Scientist: A helix glutamate, ringed by the antibody's serines, stands out on our target, a thiamine-binding protein domain-containing protein from Bacteroidota.

The target sequence is: MEKQVTAEMSFFPVQTGDYKSEINKAIEIIRGFNLEYKIGLLSTTVRGDQTLIFKMVYKVFSSMDEQCKFVLSVKYSNLPL

The starting antibody Fv is: VH: EVQLLESGGGLVQPGGSLRLSCAASGFTFSRSDMSWVRQAPGKGLEWVSAISASGSLTYYADSVKGRFTISRDNSKNTLYLQMNSLRAEDTAVYYCVKKDNVIGSDDEDNVESWGRGTTVTVSS VL: QSVLTQPPSVSEAPGQRVTIACSGSSSITGYGPLSWYQQLPGKAPTLLIYYIDRRPSGVSDRFSGSKSGTSASLAISGLQSEDEADYYCAARDDSTDSDVFGGGTKVTVL

In silico complex, binder last:
Amino acid sequence: MEKQVTAEMSFFPVQTGDYKSEINKAIEIIRGFNLEYKIGLLSTTVRGDQTLIFKMVYKVFSSMDEQCKFVLSVKYSNLPL
Amino acid sequence: EVQLLESGGGLVQPGGSLRLSCAASGFTFSRSDMSWVRQAPGKGLEWVSAISASGSLTYYADSVKGRFTISRDNSKNTLYLQMNSLRAEDTAVYYCVKKDNVIGSDDEDNVESWGRGTTVTVSS
Amino acid sequence: QSVLTQPPSVSEAPGQRVTIACSGSSSITGYGPLSWYQQLPGKAPTLLIYYIDRRPSGVSDRFSGSKSGTSASLAISGLQSEDEADYYCAARDDSTDSDVFGGGTKVTVL
């Protein structure tokens, strides 16, 4: 039985004049996982299998680490929606 | 209505090059991830390449890495596939694929569309 | 590279139910969503099922998807002659950041 997890992610680039480009790149990485997601005003919510959710969050961090300085805030929940 | 029109296919000798184009309309091209999928005669579907909406992320099947380059021009609403060092096994119909719509979407906005394809034949 | 496995063909009489299996490794079918495509003869493929069991607008509820572990299934109930087509499953392979198609299944209506 697959375990479903919800992640609420907020990606805050810092020390850059082109913060919208960096945010968009992080979102594009998230979309590549083909998971159910919703982009909100302050955060992006993604839901899927626990293993894939944690792989996705790691990929966002490791890929963006080569691009800019940032703060990535993540809340995880195992609650049913 | 989403429309995807592929062009640039044709007959080419092994080792040759072709550039495929896909003209897109009916959606916000700059916000959609795109891909190429091919189908050899009488065979199944094979994913070839994908590109993110901004063009900053590209992905390739192992069978085409180093020979094919995917690109896009968002000002012209056009997707490209540059195919170099072509081989007989590259003979196929090549489909342009619009992946789901990204911004503000829920599941109903995840509409994928395929073009009609363009034929590439690699033969001596 | 991981492969999605489908039977090459299935056949049934009109009005009956057919199922098509799609199986692969855990990095393909174990974690993520899976899609099904219909390709009518001479036509481009069209999306039939996404996220394992969801239907796009306009797709008949005679088509249904399911998944258990690393195995997915497409079911066609009330089989009709217009359902004669090739059907492909597809998924993301999270180990290679690539998409993968199954080999395809030809459905024949007897």

How should I read the trials?

Colleague: Every structure and every verdict on binding is computed, not measured. Numbering runs sequentially along each chain. Antibody residues are marked heavy or light, and all others are the target's.

Scientist: The first trial is light D97N, in CDR-L3, where the aspartate forms a salt bridge with Lys59.

Colleague: Predicted affinity falls sharply, and the antibody can no longer be placed reliably. Asparagine is similar in size but neutral, so the charge probably matters.

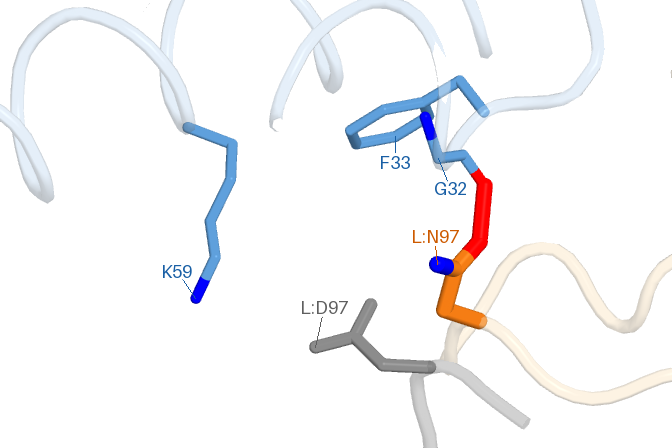
Light D97N near target Gly32, Phe33 and Lys59, with the old side chain gray, the new one orange and target residues blue. Each close-up shows one of several predicted models, with close polar atoms joined by dashes; the discussion ignores those that don't recur across predictions.

Scientist: Heavy Ser54, in CDR-H2, hydrogen-bonds to that glutamate, Glu28, through both backbone and side chain. What about S54G?

Colleague: It is predicted to weaken binding. The backbone bond survives, but glycine has no hydroxyl to offer the carboxylate, which likely explains the loss.

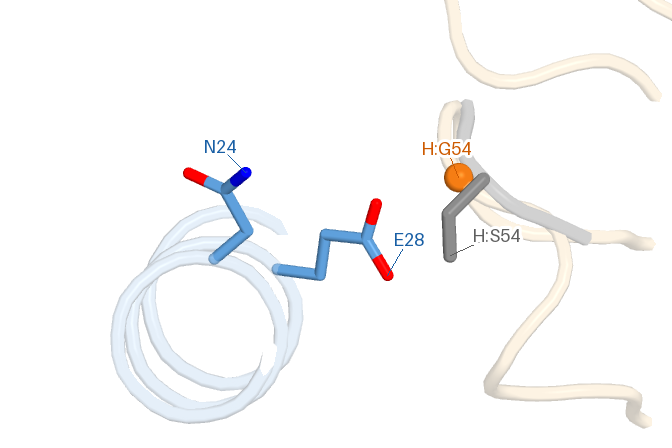
Heavy S54G with target Asn24 and Glu28.

Scientist: Next is heavy S105G/light Y31R. The CDR-H3 serine has no lasting contact, while the CDR-L1 tyrosine rests against Asp49, Thr51 and Leu52.

Colleague: The calculation favors the pair, which becomes the current lead. Heavy Gly105 just grazes Tyr37. Light Arg31 keeps the tyrosine's partners, though it sits near the like-charged Lys55, and light Asp94 gains a backbone hydrogen bond with that lysine. Arginine may suit the acidic Asp49, but neither swap can be credited alone.

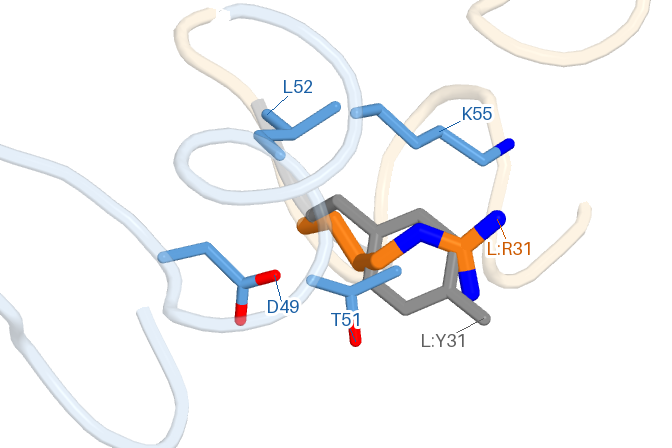
Light Y31R with target Asp49, Thr51, Leu52 and Lys55.

Scientist: And light R92N? This CDR-L3 arginine hydrogen-bonds to the Gly32 backbone and lies against Phe33.

Colleague: It is expected to reduce affinity greatly, and no dependable binding arrangement emerges. Asparagine is probably too short to reach the backbone while covering the ring.

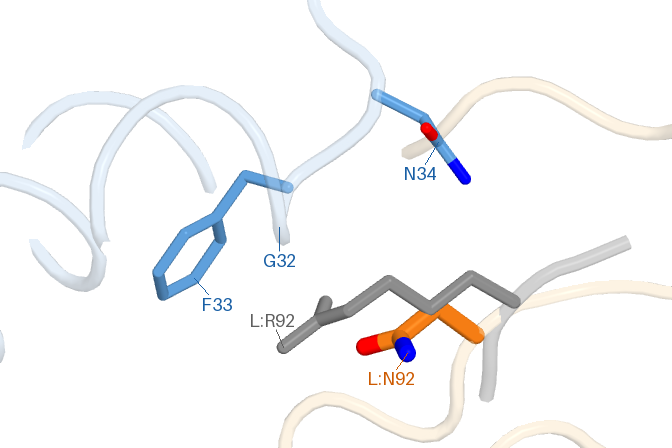
Light R92N with target Gly32, Phe33 and Asn34.

Scientist: Light Tyr51, in CDR-L2, leans on Leu35 and Glu36 and hydrogen-bonds to the Glu36 backbone. How does Y51S fare?

Colleague: The calculation strongly disfavors it. Serine makes no lasting contact, and heavy Asp33 stops packing against target Arg31, although light Lys67 picks up a salt bridge with Glu2. A hydroxyl without the ring seemingly cannot span the gap.

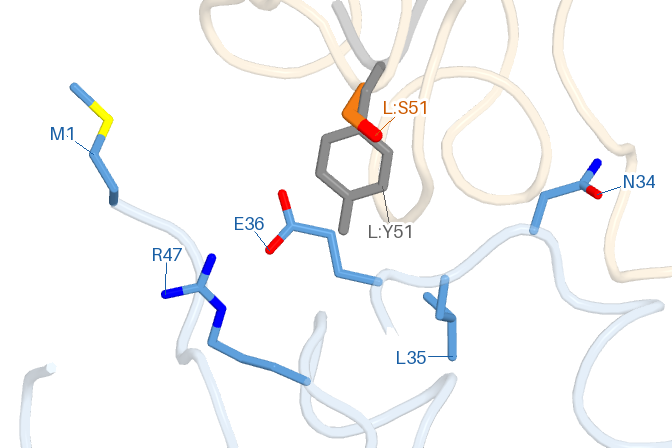
Light Y51S with target Met1, Asn34, Leu35, Glu36 and Arg47.

Scientist: Heavy Ser56, in CDR-H2, also hydrogen-bonds to Glu28. What does S56Y do?

Colleague: Predicted affinity rises, making this the current lead. Tyrosine gives up that bond and settles against Lys25, Ile29 and Gln67. Covering this helical surface apparently outweighs the lost polar contact.

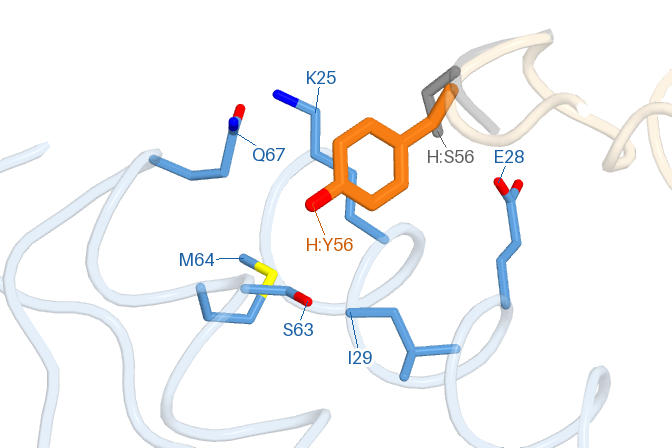
Heavy S56Y with target Lys25, Glu28, Ile29, Ser63, Met64 and Gln67.

Scientist: Its neighbor, heavy Leu57, sits against Glu28 and Ile29. What about L57F?

Colleague: That is predicted to weaken binding. Phenylalanine keeps both partners and adds Lys25, and other contacts appear, including a hydrogen bond from heavy Tyr56 to Gln67. But that tyrosine loses Ile29, so the adjacent rings may compete for space.

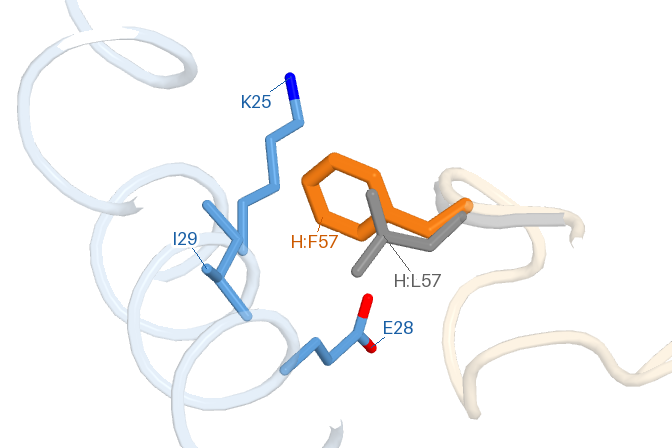
Heavy L57F with target Lys25, Glu28 and Ile29.

Scientist: Now heavy Y56S/light R31Y, restoring the starting residues. The tyrosine covers Lys25, Ile29 and Gln67, and the arginine touches Asp49, Thr51 and Leu52.

Colleague: Predicted affinity falls steeply. Heavy Ser56 regains Glu28 and light Tyr31 keeps the arginine's packing partners. Light Asp97 bridges to Lys59, a contact that comes and goes between models, but light Asp94 loses its backbone bond with Lys55 and heavy Asp33 its packing on target Arg31. The result fits the earlier gain from heavy Tyr56, without separating the two swaps.

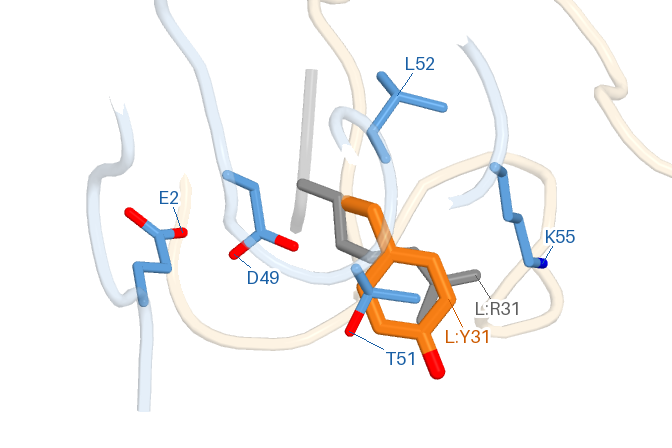
Light R31Y with target Glu2, Asp49, Thr51, Leu52 and Lys55.

Scientist: What about heavy Y56M, again replacing the ring that covers Lys25, Ile29 and Gln67?

Colleague: It is expected to reduce affinity substantially. Methionine touches the same residues, while heavy Leu57 slips off Glu28. The contacts hardly explain so large a drop, though a flat, rigid ring may fit better than a flexible chain.

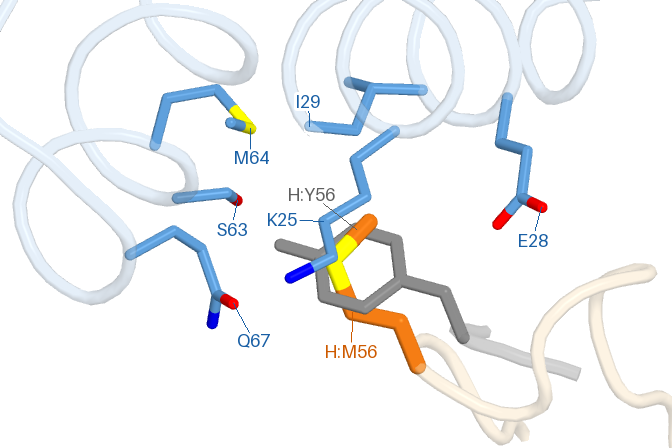
Heavy Y56M with target Lys25, Glu28, Ile29, Ser63, Met64 and Gln67.

Scientist: Light Gly32, in CDR-L1, only brushes Leu52. How does G32M do?

Colleague: Predicted affinity is essentially unchanged, so the current lead stays. Methionine nestles against Leu52, and light Arg31 forms a salt bridge with Asp49 and moves away from Lys55. Contact with Asn34 passes from light Pro33 to heavy Ile103. The rearrangements may simply cancel.

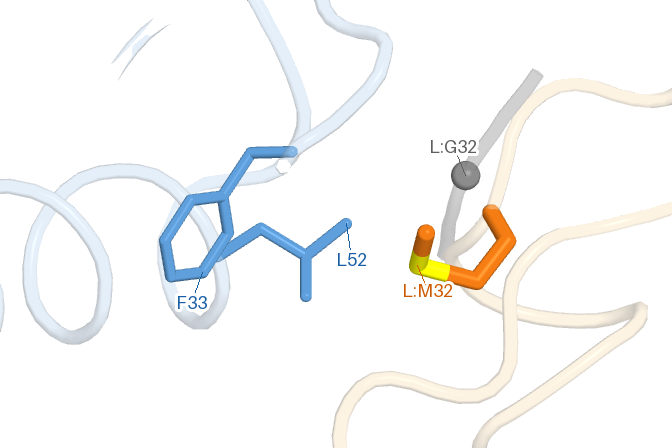
Light G32M with target Phe33 and Leu52.

Scientist: Light Arg54, in CDR-L2, forms a salt bridge with Glu36. And R54E?

Colleague: It is strongly disfavored by the calculation. The new glutamate holds no steady contact, presumably because an attraction to Glu36 has become a repulsion.

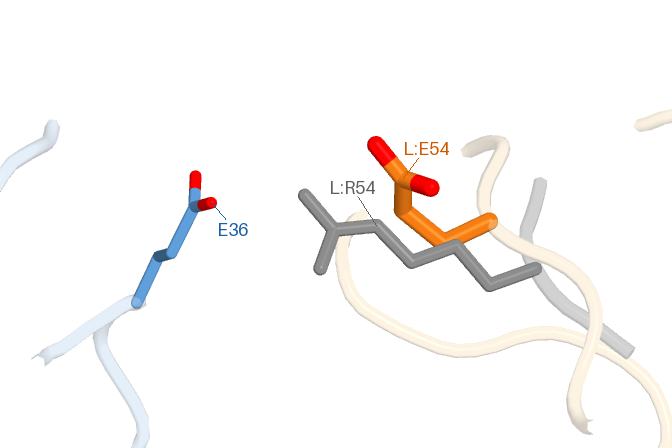
Light R54E with target Glu36.

Scientist: Then heavy S52K/light Y51A. The CDR-H2 serine hydrogen-bonds to Glu28 and sits against it, while the tyrosine contacts Leu35 and Glu36.

Colleague: Together they are predicted to weaken binding severely, and the complex cannot be modelled with confidence. Lysine might crowd Glu28 despite its complementary charge, and alanine lacks the ring. Either or both could be responsible.

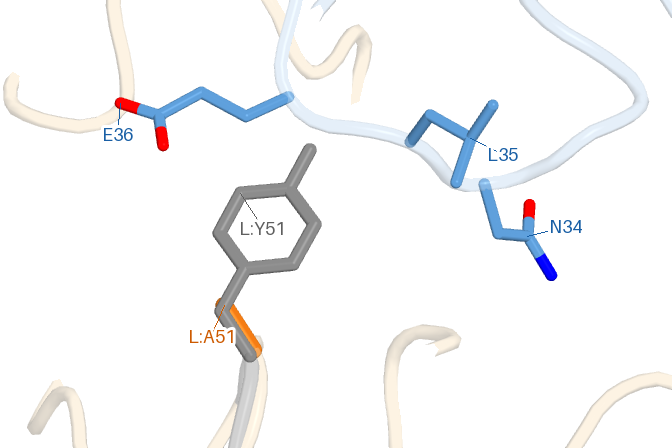
Light Y51A, overlaid on the earlier design's pose, with target Asn34, Leu35 and Glu36.

Scientist: Heavy Ile103, in CDR-H3, rests on Tyr37. What happens with I103L?

Colleague: It is expected to enhance affinity, and it becomes the current lead. Leucine lies against Asn34 and Leu35, and its backbone hydrogen-bonds to the backbone of Tyr37. The light Asp97 bridge to Lys59 also returns. Moving the side-chain branch away from the main chain may let the loop meet the target's strand more closely.

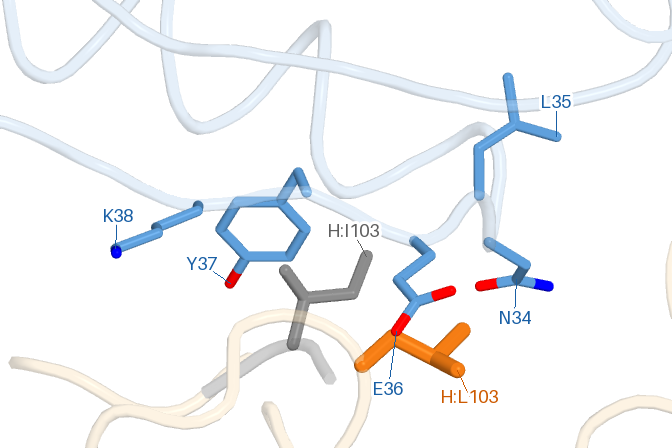
Heavy I103L with target Asn34, Leu35, Glu36, Tyr37 and Lys38.

Scientist: Light Tyr51 now only skims Asn34, Leu35, Glu36, Arg47 and Gly48. What about Y51D?

Colleague: Predicted affinity falls a long way, with no trustworthy placement of the antibody. Such faint contacts don't account for that. Aspartate may repel Glu36, but serine also fares badly here, suggesting that the ring's bulk matters.

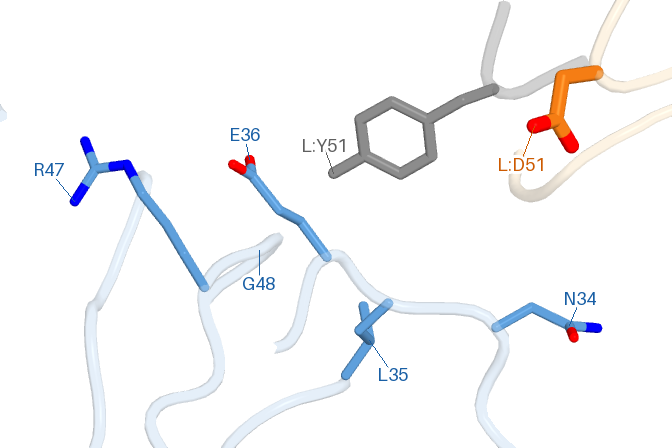
Light Y51D with target Asn34, Leu35, Glu36, Arg47 and Gly48.

Scientist: And heavy Y56R, where the tyrosine still covers Lys25, Ile29 and Gln67?

Colleague: The calculation disfavors it heavily, and the binding arrangement becomes uncertain. Arginine would bring positive charge near Lys25 and, like serine and methionine, it lacks the aromatic face this patch seems to prefer.

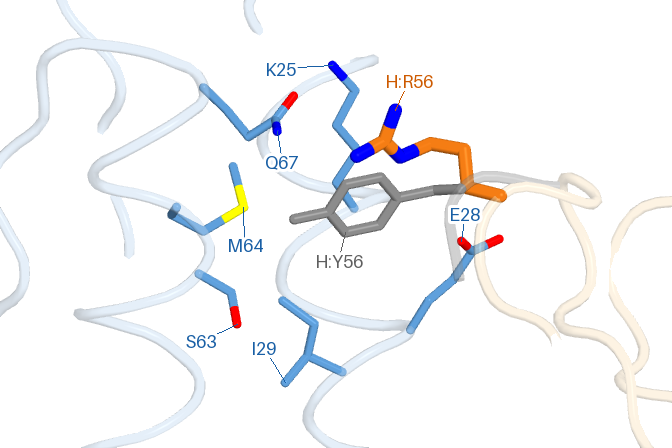
Heavy Y56R with target Lys25, Glu28, Ile29, Ser63, Met64 and Gln67.

Scientist: Which design is best overall?

Colleague: The one carrying heavy S56Y/I103L/S105G and light Y31R. It is predicted to bind far more strongly than the start, with a confidently modelled interface.

Its sequence is: VH: EVQLLESGGGLVQPGGSLRLSCAASGFTFSRSDMSWVRQAPGKGLEWVSAISASGYLTYYADSVKGRFTISRDNSKNTLYLQMNSLRAEDTAVYYCVKKDNVLGGDDEDNVESWGRGTTVTVSS VL: QSVLTQPPSVSEAPGQRVTIACSGSSSITGRGPLSWYQQLPGKAPTLLIYYIDRRPSGVSDRFSGSKSGTSASLAISGLQSEDEADYYCAARDDSTDSDVFGGGTKVTVL

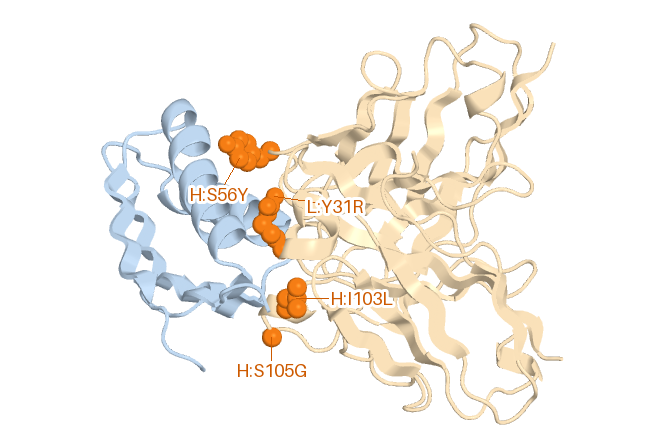
The whole final complex, with the target pale blue, the antibody pale orange and side chains that differ from the start as orange spheres.

Scientist: So what does this target want from a binder?

Colleague: On the heavy chain, the predictions favor small hydrogen-bond donors around Glu28, namely heavy Ser52 and Ser54, though only the latter is tested alone. They favor tyrosine at heavy 56 over Lys25, Ile29 and Gln67, with leucine beside it at 57, and leucine at heavy 103 against the stretch from Asn34 to Tyr37. Heavy Asp33 pairs with target Arg31 but is never varied.

On the light chain, they favor complementary charges: light Arg54 for Glu36, light Asp97 for Lys59 and the untested light Asp94 for Lys55. They also favor the long light Arg92 at Gly32 and Phe33, and the light Tyr51 ring near Leu35. Light Arg31 and heavy Gly105 are supported only as a pair.

The predictions argue against neutralizing light 97, reversing the charge at light 54, shrinking light 51 or 92, removing the hydroxyl at heavy 54, replacing the ring at heavy 56 or adding another next to it.